The target was an EthD domain-containing protein from Eurotiomycetes.

Target sequence: MASTKIVTVVAYPSTTKDGQPARFDMDYYLKTHMGELIERDWRPFGMRKWTVESFPSELSLTGQTPPYIAAATIEWDNIDDFKNALTKGSEASAKDVANYTNVTPEIIIGKVTGSSAA

Starting nanobody, numbered sequentially along its chain: EVQLVESGGRLVRTGGSLRLSCAASGHLAYINLFGWFRQAPGKEREVVAAIDTIRGNTWHADSVKGRFTISRDNAKNTVYLQMNSLKPEDTAVYYCAAAFVNSLLESSYDYWGQGTQVTVSS

In silico complex, binder last:
Amino acid sequence: MASTKIVTVVAYPSTTKDGQPARFDMDYYLKTHMGELIERDWRPFGMRKWTVESFPSELSLTGQTPPYIAAATIEWDNIDDFKNALTKGSEASAKDVANYTNVTPEIIIGKVTGSSAA
Amino acid sequence: EVQLVESGGRLVRTGGSLRLSCAASGHLAYINLFGWFRQAPGKEREVVAAIDTIRGNTWHADSVKGRFTISRDNAKNTVYLQMNSLKPEDTAVYYCAAAFVNSLLESSYDYWGQGTQVTVSS
Repeated sequence: MASTKIVTVVAYPSTTKDGQPARFDMDYYLKTHMGELIERDWRPFGMRKWTVESFPSELSLTGQTPPYIAAATIEWDNIDDFKNALTKGSEASAKDVANYTNVTPEIIIGKVTGSSAA
Repeated sequence: EVQLVESGGRLVRTGGSLRLSCAASGHLAYINLFGWFRQAPGKEREVVAAIDTIRGNTWHADSVKGRFTISRDNAKNTVYLQMNSLKPEDTAVYYCAAAFVNSLLESSYDYWGQGTQVTVSS
């Protein structure tokens, strides 16, 4: 029963390419981008569970600005489902990125290689 | 979706310079990497240079390091390849490519241009 699930991390840098601070509207991102557009357009391609993390500076153990301001972690049964969502289901969501942030999301693809029940 | 259109390829003499352009259009927000590839006659296509869209970090193949420079104009969605000190061995069709993830592997690039011919004569 071992299935190799795919995780994608869509991470938003805390600074722009030009060194400006990132802007990130979390309420818009959760309600409109993830809750409406991504649910409508990616779920049919096989998107499973998603979570969204924020990385506020007050939680930094070093006092340094964290390298990312936010991230979405998304599970998929396989990489082809994610690639289909990106290539076939992302016209609206790609245009929507500018409505909540001024940075380019970094996309990292991984395998789920372990977990715990708790 | 994403379209990539190369331009600027032509005949140049050994030691000359040339700048290639790649105009990108479509939904680019999820593109993490642009690359230049080339395919010389009788050879496999190879990656020449790449630039990420996150921080602007660049990579260049050893065979072109110090001679070629990849760059990007974010406002124009255009990627460039400045080629200096050209050699006959640089003769190839040059392709612009784009990927959702930051990987130099040819198989990770999802979109490709049609190519532009660069010919370097002695």

All structures and effects on binding described here were predicted by computation, and none was measured in a laboratory.

## Trial 1: G56D and N102K

Binder G56 in CDR2, which grazed target K17, became aspartate, and N102 in CDR3, which had no lasting target contact, became lysine. The pair was predicted to strengthen binding, and this variant became the template for further substitutions.

D56 formed a salt bridge with target K17, and K102 formed one with target E106. Binder R55 left target Y68 and E106 to hydrogen-bond with T15 and T16, while binder N32 stopped resting against E106. Complementary charges probably helped, although neither substitution could be credited alone.

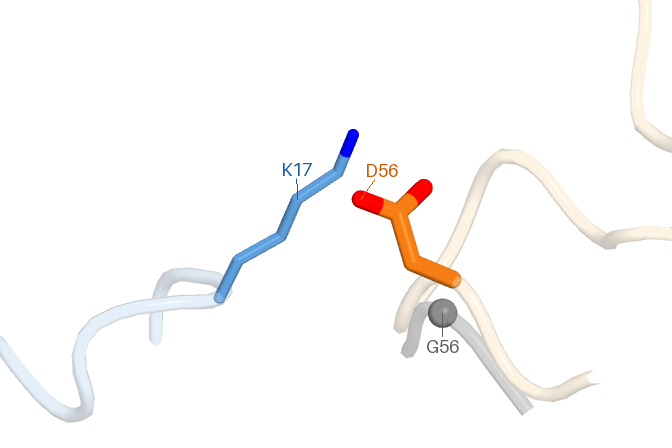
G56D beside target K17, with the old side chain in gray, the new one in orange and the target in blue. Here and below, any dashes link polar atoms that lie close in one sampled model; the text goes by what most predictions agree on, which may be fewer bonds.

## Trial 2: N32V and I54M

Valine replaced binder N32 in CDR1, which hydrogen-bonded to the backbone of target P105 and I107. Methionine replaced I54 in CDR2, which lay against target T104 and E106. The variant was expected to be a much weaker binder and was discarded. It could not be placed reliably on the target. Valine's side chain cannot form hydrogen bonds, a plausible cause, but methionine may also have contributed.

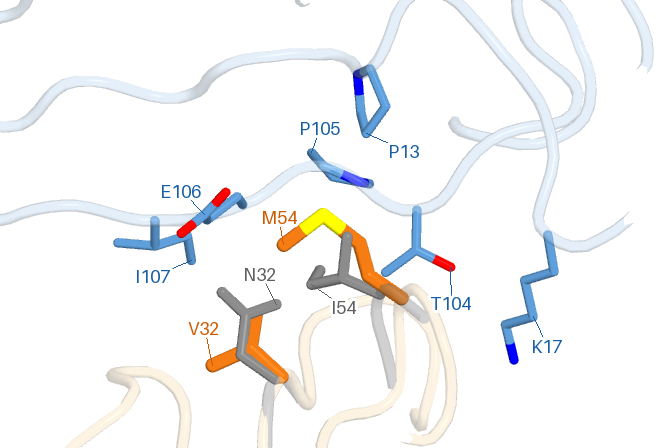
N32V and I54M overlaid on the template's pose, near target T104, P105, E106 and I107.

## Trial 3: S108D

Binder S108 in CDR3, which had no persistent partner on the target, became aspartate. This was predicted to be highly damaging, so serine stayed. No dependable pose emerged, and the template's contacts did not explain the loss.

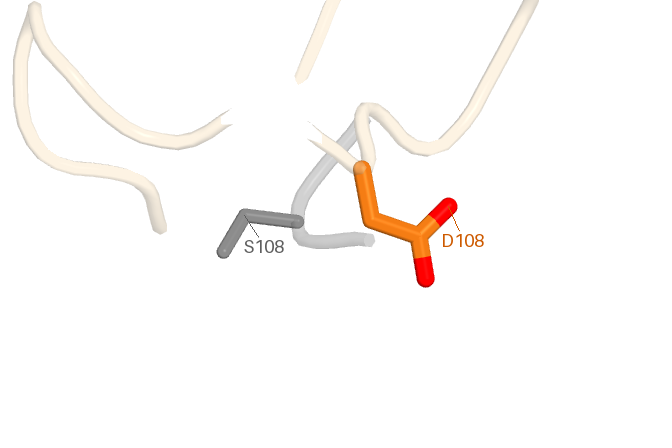
S108D overlaid on the template's pose, with no target residue near enough to draw.

## Trial 4: D110A

Alanine replaced binder D110, another CDR3 residue without a lasting target contact. The substitution was predicted to stabilize the complex and joined the template. A110 made no steady contact either, although binder D56 now rested against target K17. Any benefit was probably indirect.

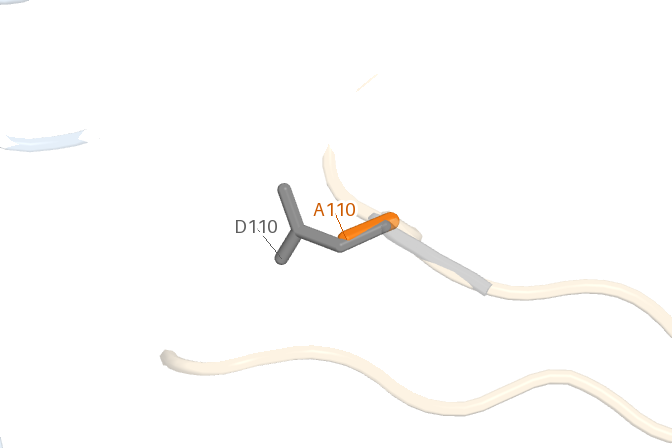
D110A, with no target residue near enough to draw.

## Trial 5: Y30H

Binder Y30 in CDR1 nestled among target W42, L86, S90, S93, A94 and I107 and hydrogen-bonded to S93. Changing it to histidine was predicted to weaken binding greatly, and the template kept tyrosine. The variant's pose was uncertain. The smaller, more polar ring probably could not fill this largely helical pocket or reach S93.

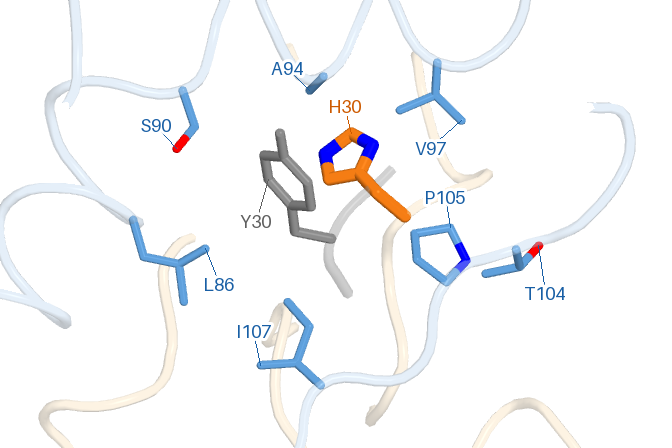
Y30H among target L86, S90, A94, V97 and I107.

## Trial 6: H27F and A29G

In the binder's CDR1, H27 touched target E91 and K95, while A29 touched A94 and V97 on the same target helix. They became phenylalanine and glycine, respectively. The variant was expected to be a weaker binder and was set aside.

F27 kept both partners, whereas G29 only brushed target A94, V97, T104 and P105. Losing the methyl group may have loosened the fit, or phenylalanine may have suited its charged neighbors less well.

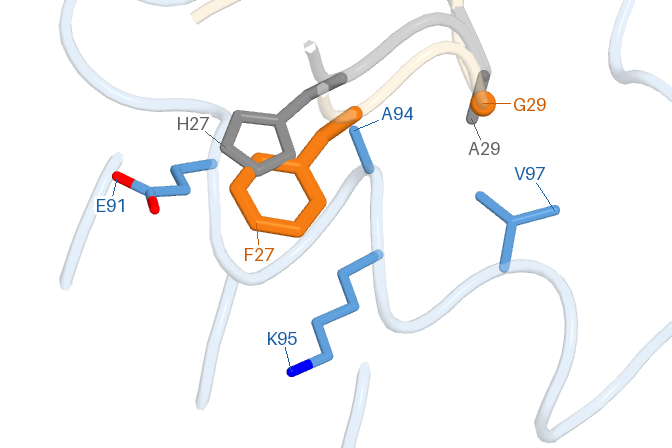
H27F and A29G beside target E91, A94, K95 and V97.

## Trial 7: Y30L and R55L

Leucine replaced both binder Y30, which occupied the pocket around target L86 and S93, and binder R55, which hydrogen-bonded to target T15 and T16. Together they were predicted to destabilize the complex severely, and neither was kept. No reliable pose was found. Leucine cannot reproduce either side chain's hydrogen bonds, so either substitution could have been responsible.

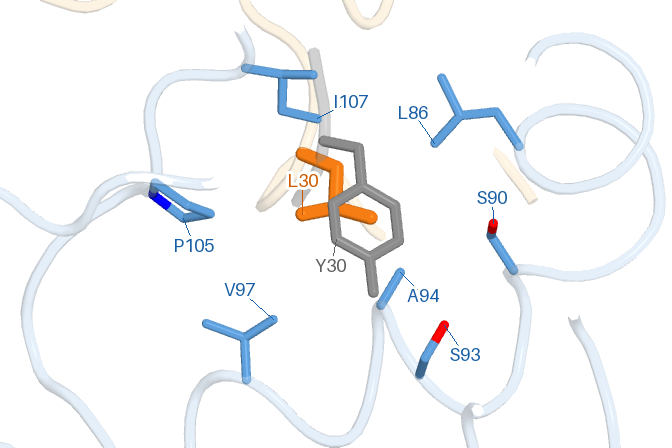
Y30L among target L86, S90, S93, A94 and I107.

## Trial 8: I31P

Binder I31 in CDR1 made only glancing contact with target T104. Proline here was predicted to be very damaging and was rejected. The binder's placement became uncertain. Proline restricts the backbone and may have distorted the loop between Y30 and N32.

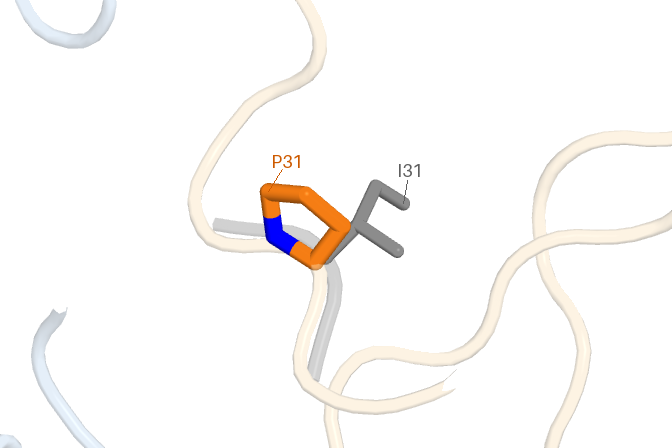
I31P, with no target residue close enough to show.

## Trial 9: A29L

Binder A29, which sat against target A94 and V97, was enlarged to leucine. The result was expected to be a far weaker binder, so alanine remained.

L29 kept both contacts and added target P105. However, binder H27, Y30 and D56 lost their packing against target K95, S93 and K17, respectively. The extra bulk probably pushed the surfaces apart, costing more than the new contact supplied.

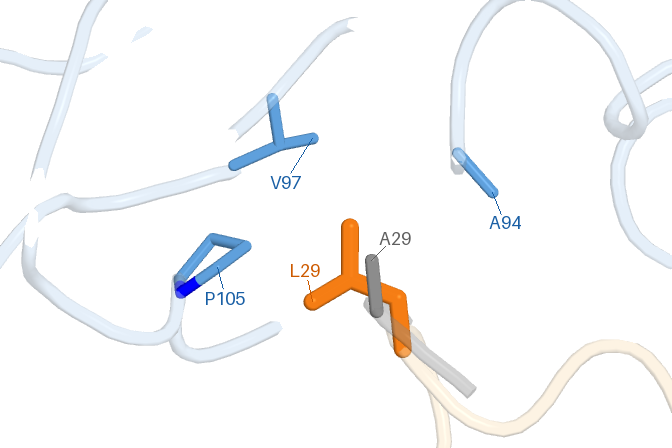
A29L against target A94, V97 and P105.

## Trial 10: I54W

Tryptophan replaced binder I54, which leaned on target E106 in this template. It was predicted to weaken binding sharply and was dropped. No trustworthy pose was obtained. The large ring may have fitted poorly in a space suited to a compact, branched side chain.

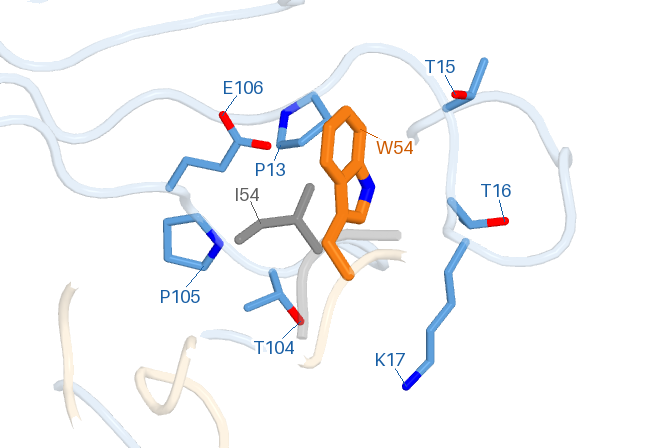
I54W near target P13, K17, T104 and E106.

## Trial 11: D56L

Binder D56, which lay against target K17 and formed a salt bridge with it, became leucine. This was predicted to destabilize the complex, and aspartate was retained. L56 found no steady partner, and binder R55 lost its hydrogen bonds to the backbone of target T15 and T16. The charge pair probably helped hold CDR2 against this target loop.

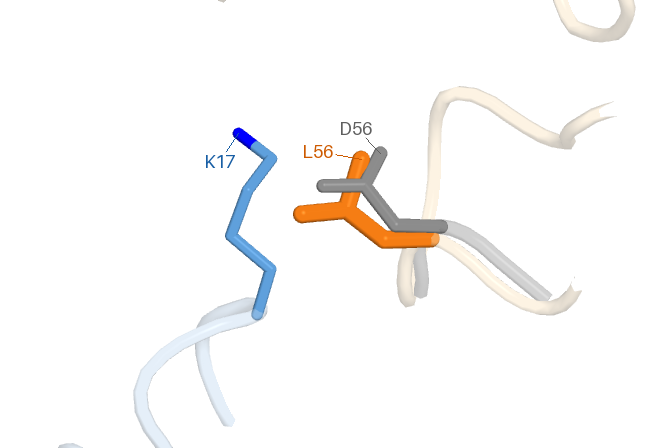
D56L beside target K17.

## Trial 12: I31L and N32S

Binder I31, which skimmed target T104, became leucine. Its neighbor N32, which bonded to the backbone of target P105 and I107 and touched E106, became serine. The pair was predicted to be severely damaging and was not carried forward. The pose was unresolved. Serine may have been too short to bridge the backbone groups, though altered branching at position 31 could also have mattered.

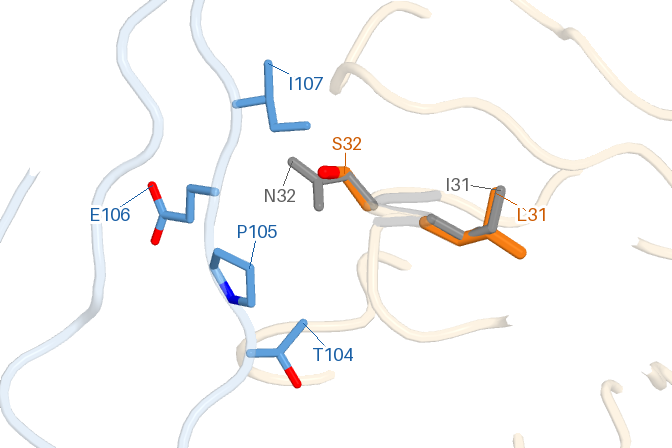
I31L and N32S near target T104, P105, E106 and I107.

## Trial 13: I31W

Binder I31, with its marginal contact to target T104, was changed to tryptophan. Expected to be a much weaker binder, the variant did not replace the template. It had no reliable pose. So light a contact hardly explained the loss, and isoleucine may instead have supported the shape of CDR1.

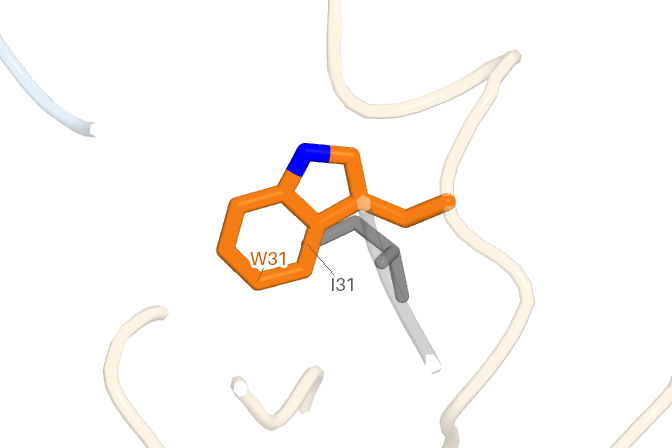
I31W, with no target residue close enough to show.

## Trial 14: N32L

Leucine replaced binder N32, the hydrogen-bonding partner of the target backbone at P105 and I107. This was predicted to destabilize the complex greatly, so asparagine stayed. The variant could not be positioned with confidence. Leucine is close to asparagine in size but lacks its amide, suggesting that this polar group was what the site required.

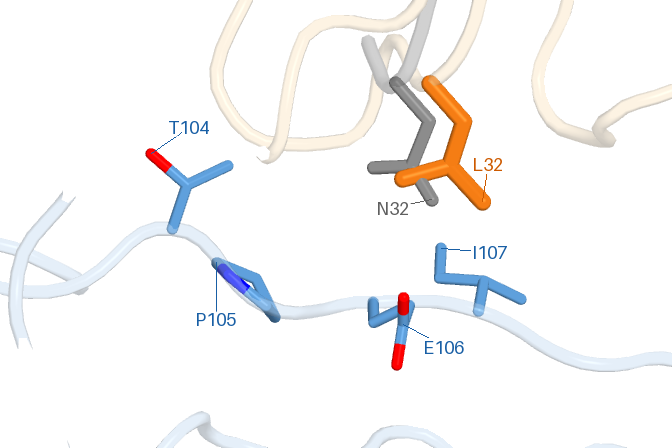
N32L beside target T104, P105, E106 and I107.

## Trial 15: L33M

Binder L33 in CDR1, which had no sustained target contact, became methionine. The substitution was predicted to be advantageous and entered the template. M33 also lacked a steady partner on the target, so the contacts left the gain unexplained.

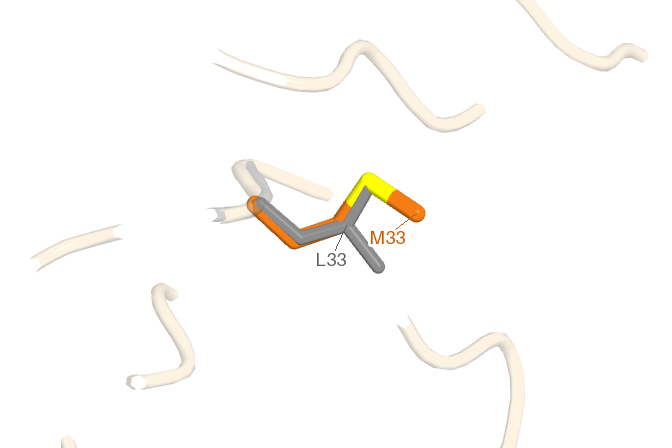
L33M, with no target residue near enough to draw.

## Trial 16: I54E and Y111F

Glutamate replaced binder I54, which touched target T104 and E106, and phenylalanine replaced Y111 in CDR3, which grazed target T87. The combination was predicted to weaken binding greatly and was discarded. Its pose was uncertain. Glutamate may have lost isoleucine's nonpolar fit and been repelled by E106, but the effect of Y111F could not be separated.

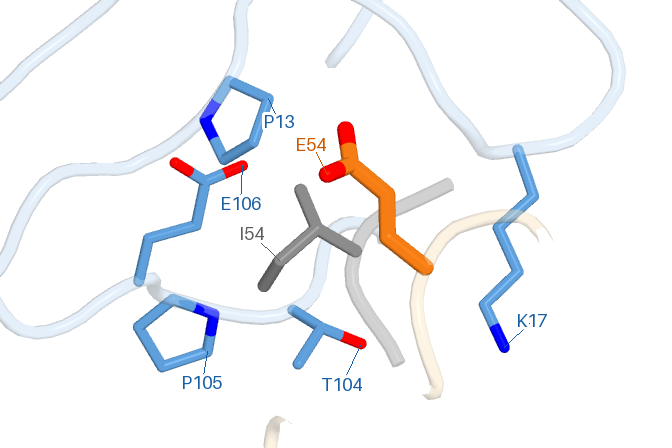
I54E near target K17, T104 and E106.

## Trial 17: H27F and I54N

Binder H27, resting on target E91, A94 and K95, became phenylalanine, while binder I54, against target T104 and E106, became asparagine. This variant was expected to be a far weaker binder, and the template stood. No convincing pose emerged. Asparagine may have packed less well than isoleucine, although H27F, never tested alone, could have shared the blame.

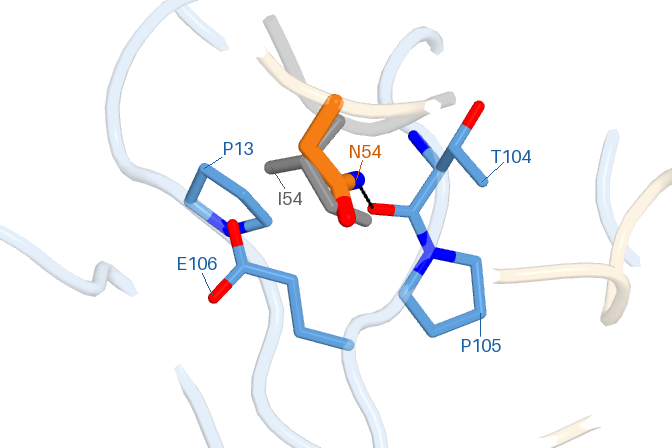
I54N near target P13, T104, P105 and E106.

## Trial 18: I54H and D56N

Histidine replaced binder I54, beside target T104 and E106, and asparagine replaced binder D56, the salt-bridge partner of target K17. The pair was predicted to be highly damaging and was not adopted.

H54 kept both contacts, reached target P13 and hydrogen-bonded to the T104 backbone, while binder framework residue N74 met K17. However, N56 had no steady contact, and binder R55 lost its bond to the backbone of target T15. The new contacts apparently could not offset the lost salt bridge, a poorer fit at position 54, or both.

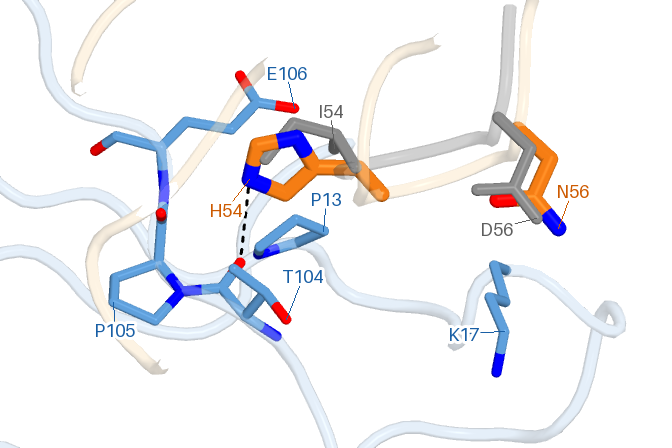
I54H and D56N near target P13, K17, T104 and E106.

## The final design

The best design was the template from trial 15, carrying L33M, G56D, N102K and D110A. It was expected to be a much stronger binder than the starting nanobody, and its interface was modelled with confidence.

Final sequence: EVQLVESGGRLVRTGGSLRLSCAASGHLAYINMFGWFRQAPGKEREVVAAIDTIRDNTWHADSVKGRFTISRDNAKNTVYLQMNSLKPEDTAVYYCAAAFVKSLLESSYAYWGQGTQVTVSS

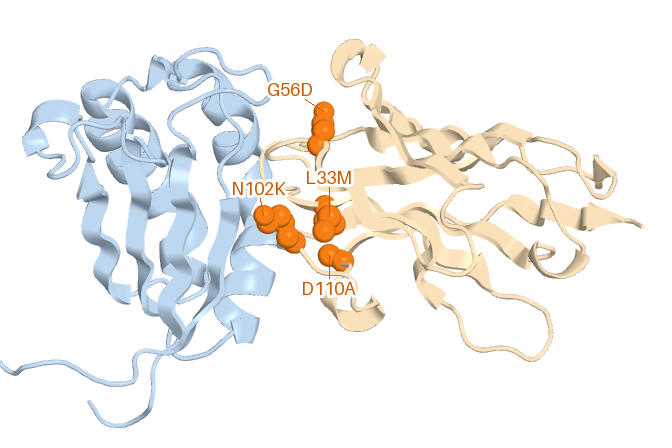
The final complex, with the target in pale blue, the binder in pale orange and side chains that differ from the start as orange spheres.

In the binder's CDR1, the predictions favored a large aromatic side chain with a hydroxyl, Y30, in the target's helical pocket. Beside it they favored a small A29 against target A94 and V97, and the amide of N32 facing the backbone of target P105 and I107. In CDR2 they favored the compact, nonpolar I54, with R55 hydrogen-bonding to target T15 and T16. Opposite charges paired binder D56 with target K17 and binder K102 with target E106. Binder F100 and V101 supplied further nonpolar contacts but were never varied.

The predictions disfavored extra bulk at binder positions 29 and 54, smaller side chains at 30, and loss of the amide at 32 or the negative charge at 56. Even where target contact was faint or absent, they favored M33 and A110, keeping I31, and avoiding aspartate at 108.